# Fitting a nanobody to a SUKH-3 immunity protein

An arginine sits in a loop, just after a proline, at a site otherwise rich in acidic residues. It belongs to the target, the SUKH-3 immunity protein of an actinomycete toxin-antitoxin system.

Target: MAENDADALKLLHELDDPEWIEWPRGYDPRKTGRLFADLLARLNVAFESLCVSEQDVQDSSEYGRITIPDKATIAGTRIVVCVSKFGSLALICADNPRAYLGTEEAQQEGVLDATDLATTRAALTGLGYVVIPEELIENEYEGQTLLRTPGQRVSWWDRYFGER

Starting nanobody: EVQLLESGGGLVQPGGSLRLSCAASGRDISDLRMAWFRQAPGKERELVSEINWYGSEYYADSVKGRFTISRDNSKNTLYLQMNSLKPEDTAVYYCNARDWEDNKIVAYWGQGTLVTVSS

Co-folded model of the target and the binder:
């Protein structure tokens, strides 16, 4: 069962420290990377396919992405899993991140099958990732961290998955 | 409230070109995340190209190198230049805009413009 939006939003605020812009306090890239490798292995098994992984570049709060190829999904549209350096936060995105207003819209449009969503979520939660609804992460940022030029409006995506 | 009106669709032979336009009203498109989607008969709607809030461009693999998204802020209009068109590009093309209302993401859609690529 997915946590409700209020609990997720509370976590986003709890993780938000203005002194931790690109990495959280105490960030351990070896531990993060091992968990990410375990996720890749689980998804490869679950989808019987070689998923493509992309690991973090400098100056990003996103750790990396795993792409489940279109040929392995029921809907025939790839699934992209995004992993943050913060809080083991993860997103499940259809096609390309931010292409839809979350998994609900993606399912309504027929580009994300409910079974594939459940399989992907189970792999993430089984490793201790916290899956955040993509539509929630796309909402406007309400915290205190200065992420961009003053006056530019930013999202929670920019806080936890954004590039500098 | 954002209103979007697409134009520029039509019949074109394979290898041909078309330019789609999306005239926006209600908001400056420079403040919006703008995109083109398409839907072929009997298929799901798919993202074709996008300009995000910061001007970065995205293209689906199937159209990379052939399509170019752009905008003209003075005309409040989004464009999609489509070159080297293929029969597989036949679809209704939709303009999409995203904005924040009370800190929540919302989406607006145009009614679409038909592109047919056939000999």
């Amino acid at each position: 069962m997915a946590e409700n939006d209020a609990d997720a939003l509370k976590l986003l605020h709890e993780l938000d420290d203005p002194e931790w812009i690109e990495w959280p306090r105490g960030y351990d890239p070896r531990k993060t990377g091992r968990l990410f490798a375990d996720l890749l292995a689980r998804l490869n098994v679950a989808f019987e396919s070689l998923c493509v992984s992309e690991q973090d570049v400098q100056d990003s709060s996103e750790y990396g992405r795993i792409t489940i190829p279109d040929k392995a999904t029921i809907a025939g549209t790839r699934i992209v899993v995004c992993v943050s350096k913060f809080g083991s936060l993860a997103l499940i995105c259809a096609d390309n991140p931010r292409a839809y207003l979350g998994t609900e819209e993606a399912q309504q449009e027929g580009v994300l099958d409910a079974t594939d969503l459940a399989t992907t979520r189970a792999a993430l939660t089984g490793l201790g990732y916290v899956v955040i609804p993509e539509e929630l992460i796309e909402n406007e940022y309400e915290g205190q961290t200065l992420l961009r030029t003053p006056g530019q409006r930013v999202s929670w995506w920019d806080r936890y998955f954004g590039e500098r | 409230e954002v209103q979007l009106l697409e134009s520029g669709g039509g019949l074109v032979q394979p290898g041909g070109s078309l330019r789609l336009s999306c005239a926006a009203s209600g908001r400056d498109i420079s403040d919006l995340r703008m995109a083109w989607f398409r839907q072929a008969p009997g298929k799901e709607r798919e993202l074709v190209s996008e300009i995000n809030w910061y001007g970065s461009e995205y293209y689906a693999d199937s159209v990379k190198g052939r399509f170019t998204i752009s905008r003209d802020n003075s005309k409040n209009t989004l464009y999609l230049q489509m070159n080297s068109l293929k029969p597989e590009d036949t679809a209704v093309y939709y303009c999409n805009a995203r904005d924040w209302e009370d800190n929540k993401i919302v989406a607006y859609w145009g009614q679409g413009t038909l592109v047919t690529v056939s000999s």

None of these binders has been made or assayed; structures and outcomes alike are computed. Numbering is sequential along each chain, and both chains have an Arg98. Every mutation is made in the incumbent, the best binder so far.

## Step 1

Ile105 in CDR3 rests against target Leu101 and Glu138, its backbone hydrogen-bonded to Asn139. True or false: methionine in place of Ile105 would favor binding?

False; predicted binding falls, and the starting design stays. No reliable pose emerges, perhaps because this spot needs a compact, branched side chain.

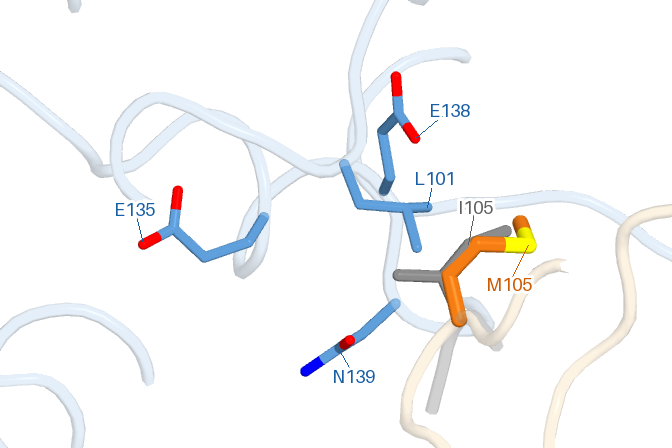
Methionine (orange) in place of Ile105 (gray), with target Leu101, Glu138 and Asn139 (blue). Only one of the repeated predictions is pictured each time, with dashes for its possible hydrogen bonds; the text follows the consensus of the predictions, so the two can differ.

## Step 2

Arg33 in CDR1 salt-bridges target Glu138 and lies against the like-charged target Arg98, hydrogen-bonding its backbone. Where does serine in place of Arg33 belong: stronger binder, weaker binder or no change?

Stronger, as modelled, and serine is kept. It hydrogen-bonds target Arg98, which also gains a salt bridge to binder Glu50. Relief of charge repulsion probably helps.

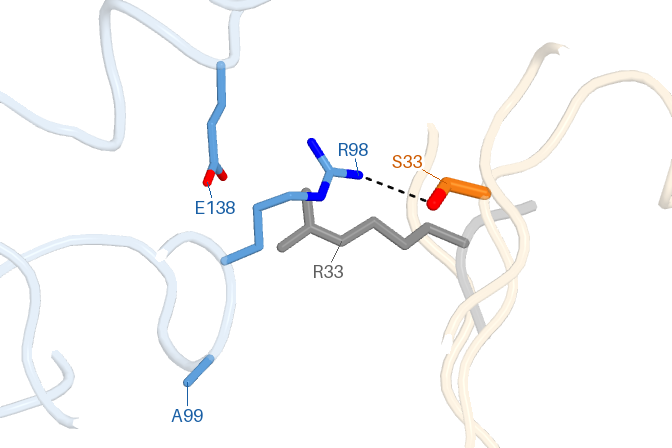
Serine in place of Arg33, with target Arg98 and Glu138.

## Step 3

In CDR2, Glu50 pairs with target Arg98, while Trp53 grazes target Arg153. Do glutamine in place of Glu50 and asparagine in place of Trp53 leave binding unchanged?

No, predicted binding rises sharply, and both carry forward. Gln50 hydrogen-bonds target Asn96 and the backbone of Pro97 and Arg98; Asn53 finds no lasting partner. An amide, able to donate hydrogen bonds, may suit this loop, though either mutation could contribute.

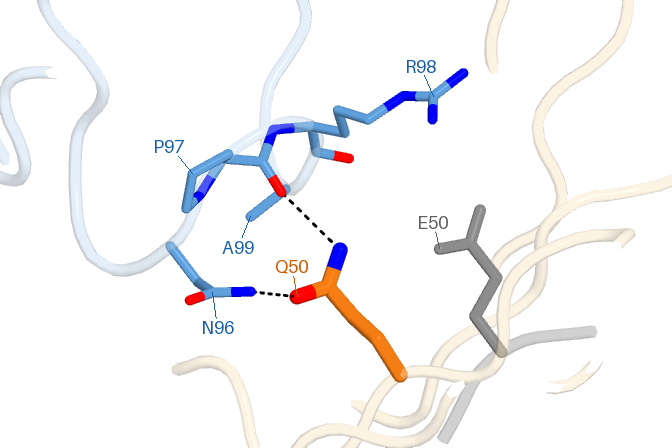
Glutamine in place of Glu50, with target Asn96 through Ala99.

## Step 4

Leu32 in CDR1 makes no consistent target contact. True or false: arginine in place of Leu32 would improve on the incumbent?

True, by a wide computed margin, so arginine stays. It hydrogen-bonds the backbone of target Arg153, while binder Asn53 gains hydrogen bonds to target Arg98 and Asp158. Its long reach may anchor this edge of the interface.

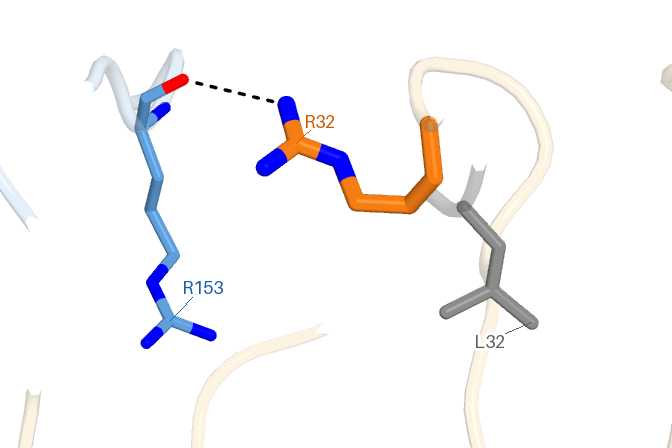
Arginine in place of Leu32, with target Arg153.

## Step 5

In CDR2, Asn52 brushes target Arg98, and Ser56 brushes target Glu163. Do alanine in place of Asn52 and glutamate in place of Ser56 make a stronger, weaker or equal binder?

Weaker in the prediction; neither is kept. Ala52 has no stable contact, Glu56 sits near target Glu163, and binder Asn53 loses its bond to target Asp158. Repulsion between the glutamates is plausible but not isolated.

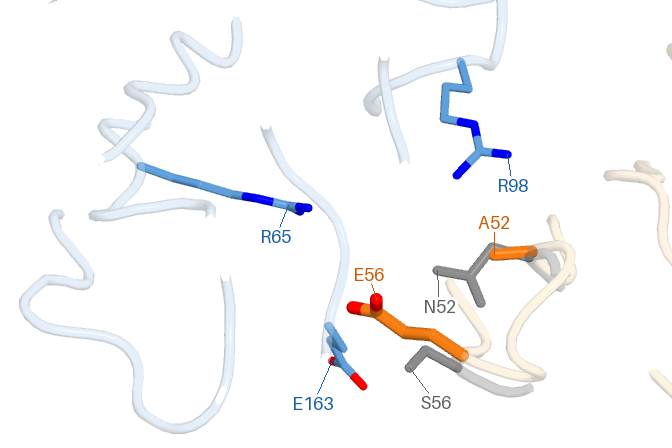
Alanine in place of Asn52 and glutamate in place of Ser56, with target Arg98 and Glu163.

## Step 6

In CDR3, binder Arg98 salt-bridges target Glu138 and hydrogen-bonds the target backbone at Arg98 and Tyr100. Binder Trp100 lies against target Asn139, Glu140 and Arg153 through Ser155. Is binding unchanged with asparagine in place of Arg98 and leucine in place of Trp100?

No, predicted binding drops steeply, and both are discarded. The variant has no dependable pose; the smaller side chains probably cannot span the same contacts.

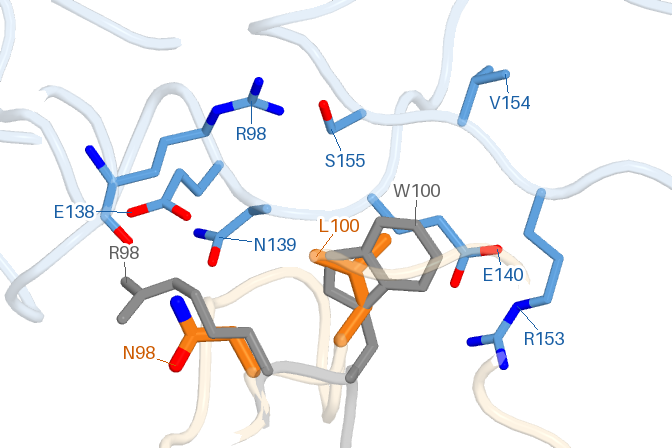
Asparagine in place of Arg98 and leucine in place of Trp100, overlaid on the earlier pose, with target Glu138 and Arg153.

## Step 7

Gln50 hydrogen-bonds target Asn96 and the backbone of Pro97. True or false: glutamate in place of Gln50 would favor binding?

False; it is computed to disfavor binding strongly, so glutamine remains. Glu50 keeps only the Asn96 bond, presumably because a carboxylate cannot donate to a backbone carbonyl. This suggests glutamine contributes to the gain in step 3.

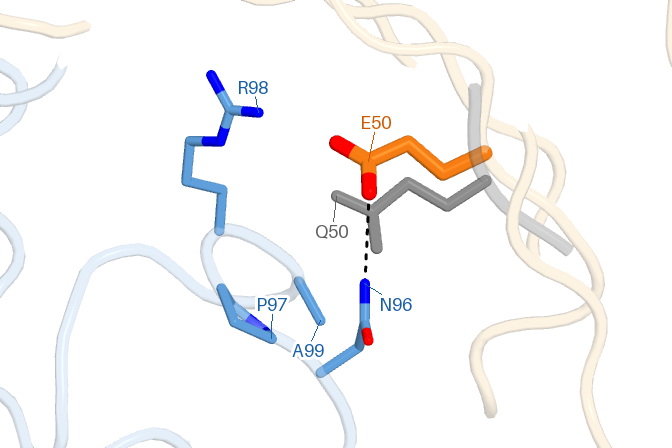
Glutamate in place of Gln50, with target Asn96 and Pro97.

## Step 8

Tyr54 in CDR2 hydrogen-bonds target Asp158 and the backbone of Glu163, and leans on Gly162. Val106 in CDR3 skims target Leu101. Which bin takes histidine in place of Tyr54 plus threonine in place of Val106: stronger, weaker or unchanged?

Weaker, as modelled, and the incumbent holds. His54 bonds to target Arg148 instead, while Thr106 still skims Leu101. Losing the tyrosine's bonds may matter, but either mutation could be responsible.

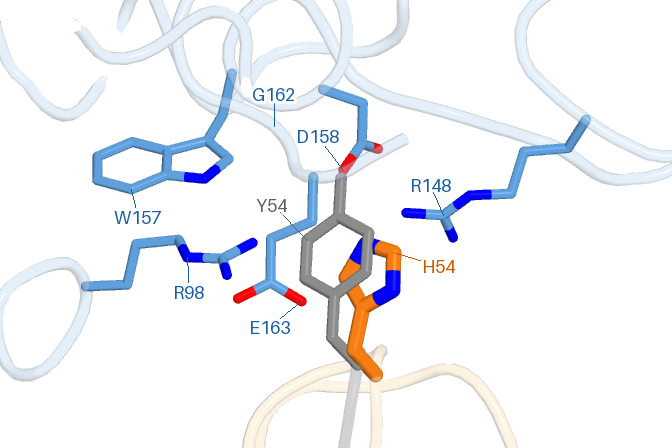
Histidine in place of Tyr54, with target Arg148, Asp158 and Glu163.

## Step 9

Asn52 only just reaches target Arg98. Does tryptophan in place of Asn52 leave binding unchanged?

No, predicted binding goes down, and asparagine stays. The ring presses on target Arg98, but binder Asn53 loses its hydrogen bond there, and binder Arg32 loses its bond to target Arg153. The bulk seems to displace useful contacts.

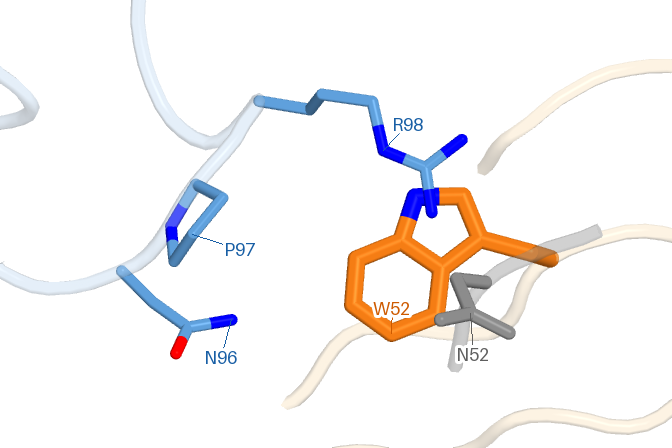
Tryptophan in place of Asn52, with target Asn96 through Arg98.

## Step 10

Asn103 in CDR3 touches target Glu140, and their backbones hydrogen-bond. True or false: arginine in place of Asn103 would favor binding?

False; expected binding is about the same, and the incumbent stands. Arg103 adds contact with target Glu142 and keeps the backbone bond, which probably matters more than the side chain.

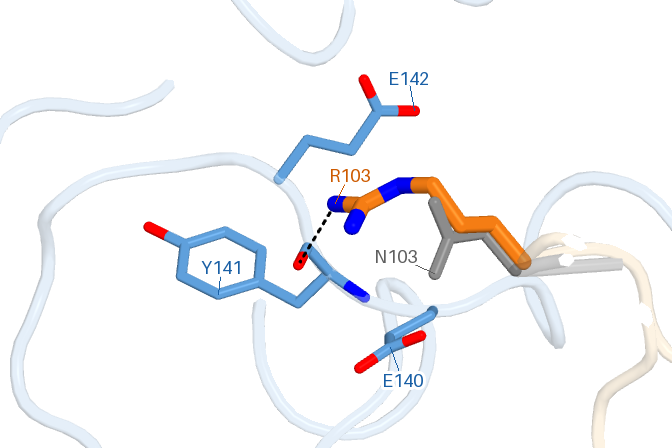
Arginine in place of Asn103, with target Glu140 and Glu142.

## Step 11

Tyr54 engages target Asp158, Gly162 and Glu163. How would you sort tryptophan in place of Tyr54: stronger, weaker or no change?

Weaker by prediction, so tyrosine remains. Trp54 still hydrogen-bonds Asp158 but leaves Gly162 and Glu163 for target Arg148. Tyrosine's shape and hydroxyl apparently fit the end of the target chain better.

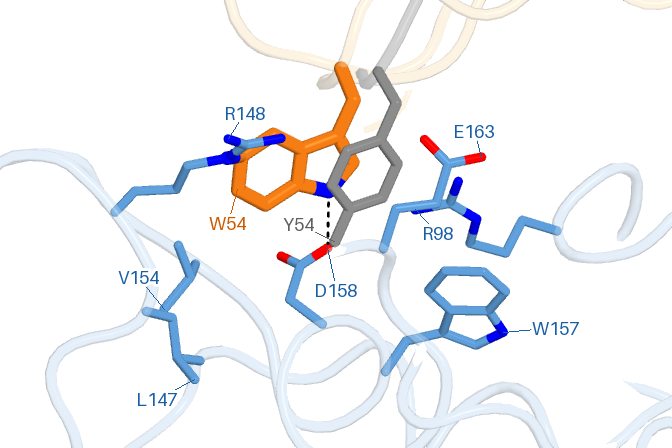
Tryptophan in place of Tyr54, with target Arg148, Asp158 and Glu163.

## Step 12

Lys104 in CDR3 makes glancing contact with target Asn139. Does histidine in place of Lys104 leave binding unchanged?

Yes, computed binding is essentially unchanged, and lysine is retained. His104 settles against Asn139, a contact that seems to add little.

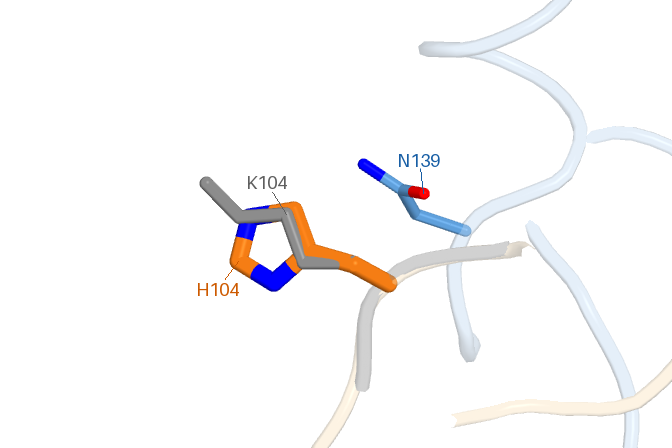
Histidine in place of Lys104, with target Asn139.

## Step 13

Asp31 in CDR1 grazes target Gln152, and binder Asn53 hydrogen-bonds target Arg98 and Asp158. True or false: tryptophan in place of Asp31 with arginine in place of Asn53 would favor binding?

False; predicted binding is far weaker, and both are dropped. No convincing pose results. Added bulk, or positive charge beside target Arg98, could be the cause.

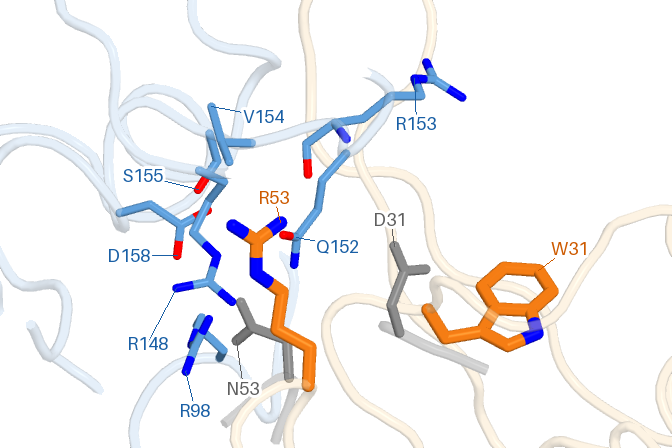
Tryptophan in place of Asp31 and arginine in place of Asn53, overlaid on the earlier pose, with target Arg98, Gln152 and Asp158.

## Step 14

Val106 hardly meets target Leu101. Does threonine in place of Val106, on its own, give a stronger, weaker or equal binder?

Much weaker, as modelled; valine stays. The pose becomes uncertain. The contacts explain neither this loss nor why the same mutation does less harm alongside histidine in step 8.

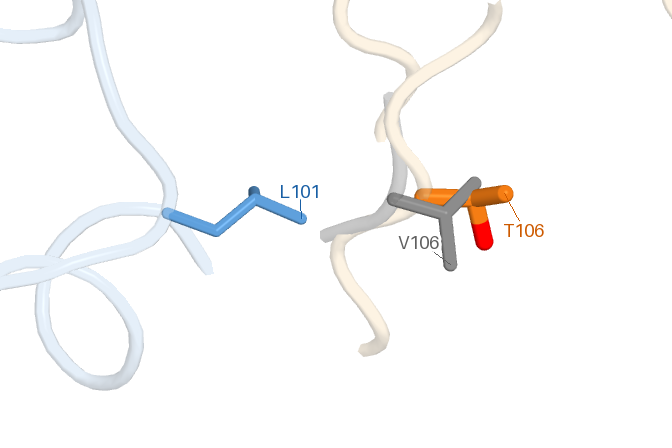
Threonine in place of Val106, overlaid on the earlier pose, with target Leu101.

## Step 15

Trp100 hydrogen-bonds the backbone of target Glu138 and spans the loops bearing Asn139 and Val154. Does asparagine in place of Trp100 leave binding unchanged?

No, predicted binding plunges, and tryptophan is kept. The variant cannot be placed with confidence. A small amide can donate a hydrogen bond but probably cannot replace the ring's broad surface.

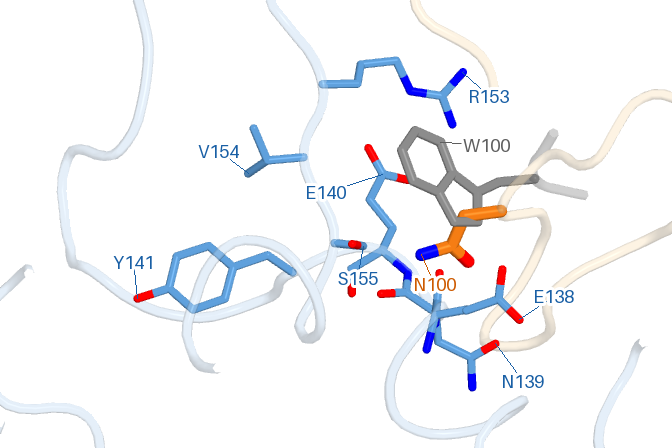
Asparagine in place of Trp100, overlaid on the earlier pose, with target Glu138, Asn139 and Val154.

## Step 16

Asn103 holds target Glu140 backbone to backbone. True or false: tyrosine in place of Asn103 would improve on the incumbent?

False; modelled binding stays about level, and asparagine remains. Like arginine, tyrosine preserves the backbone bond and reaches target Glu142, again suggesting a tolerant position.

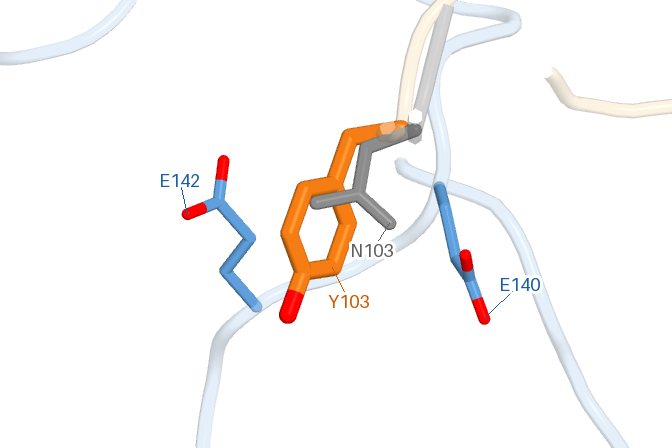
Tyrosine in place of Asn103, with target Glu140 and Glu142.

## What the target wants

The best design comes from step 4 and is predicted to bind far better than the start, in a confident pose. Its mutations give it Arg32, Ser33, Gln50 and Asn53.

Final nanobody: EVQLLESGGGLVQPGGSLRLSCAASGRDISDRSMAWFRQAPGKERELVSQINNYGSEYYADSVKGRFTISRDNSKNTLYLQMNSLKPEDTAVYYCNARDWEDNKIVAYWGQGTLVTVSS

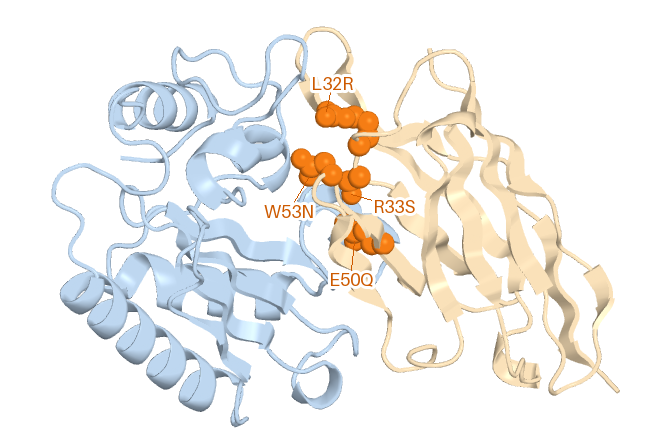
The final complex, with the target pale blue, the binder pale orange and changed side chains as orange spheres.

Around target Arg98, the predictions favor neutral, polar binder residues: a small Ser33, a hydrogen-bond donor in Gln50, and Asn53, which also reaches target Asp158. They favor a long Arg32 to meet the backbone of target Arg153, and Tyr54 against the target's chain end.

In CDR3, they favor keeping the broad Trp100, the branched, nonpolar Ile105 and Val106, and probably binder Arg98 with its salt bridge, though it is never mutated alone. Positions 103 and 104 accept the replacements tried without predicted gain.

The predictions argue against arginine at binder position 33, an acid at 50, and tryptophan at 52 or 54. Less certainly, since they come in paired mutations, they also discourage arginine at 53 and glutamate at 56, positions that face a like charge on the target.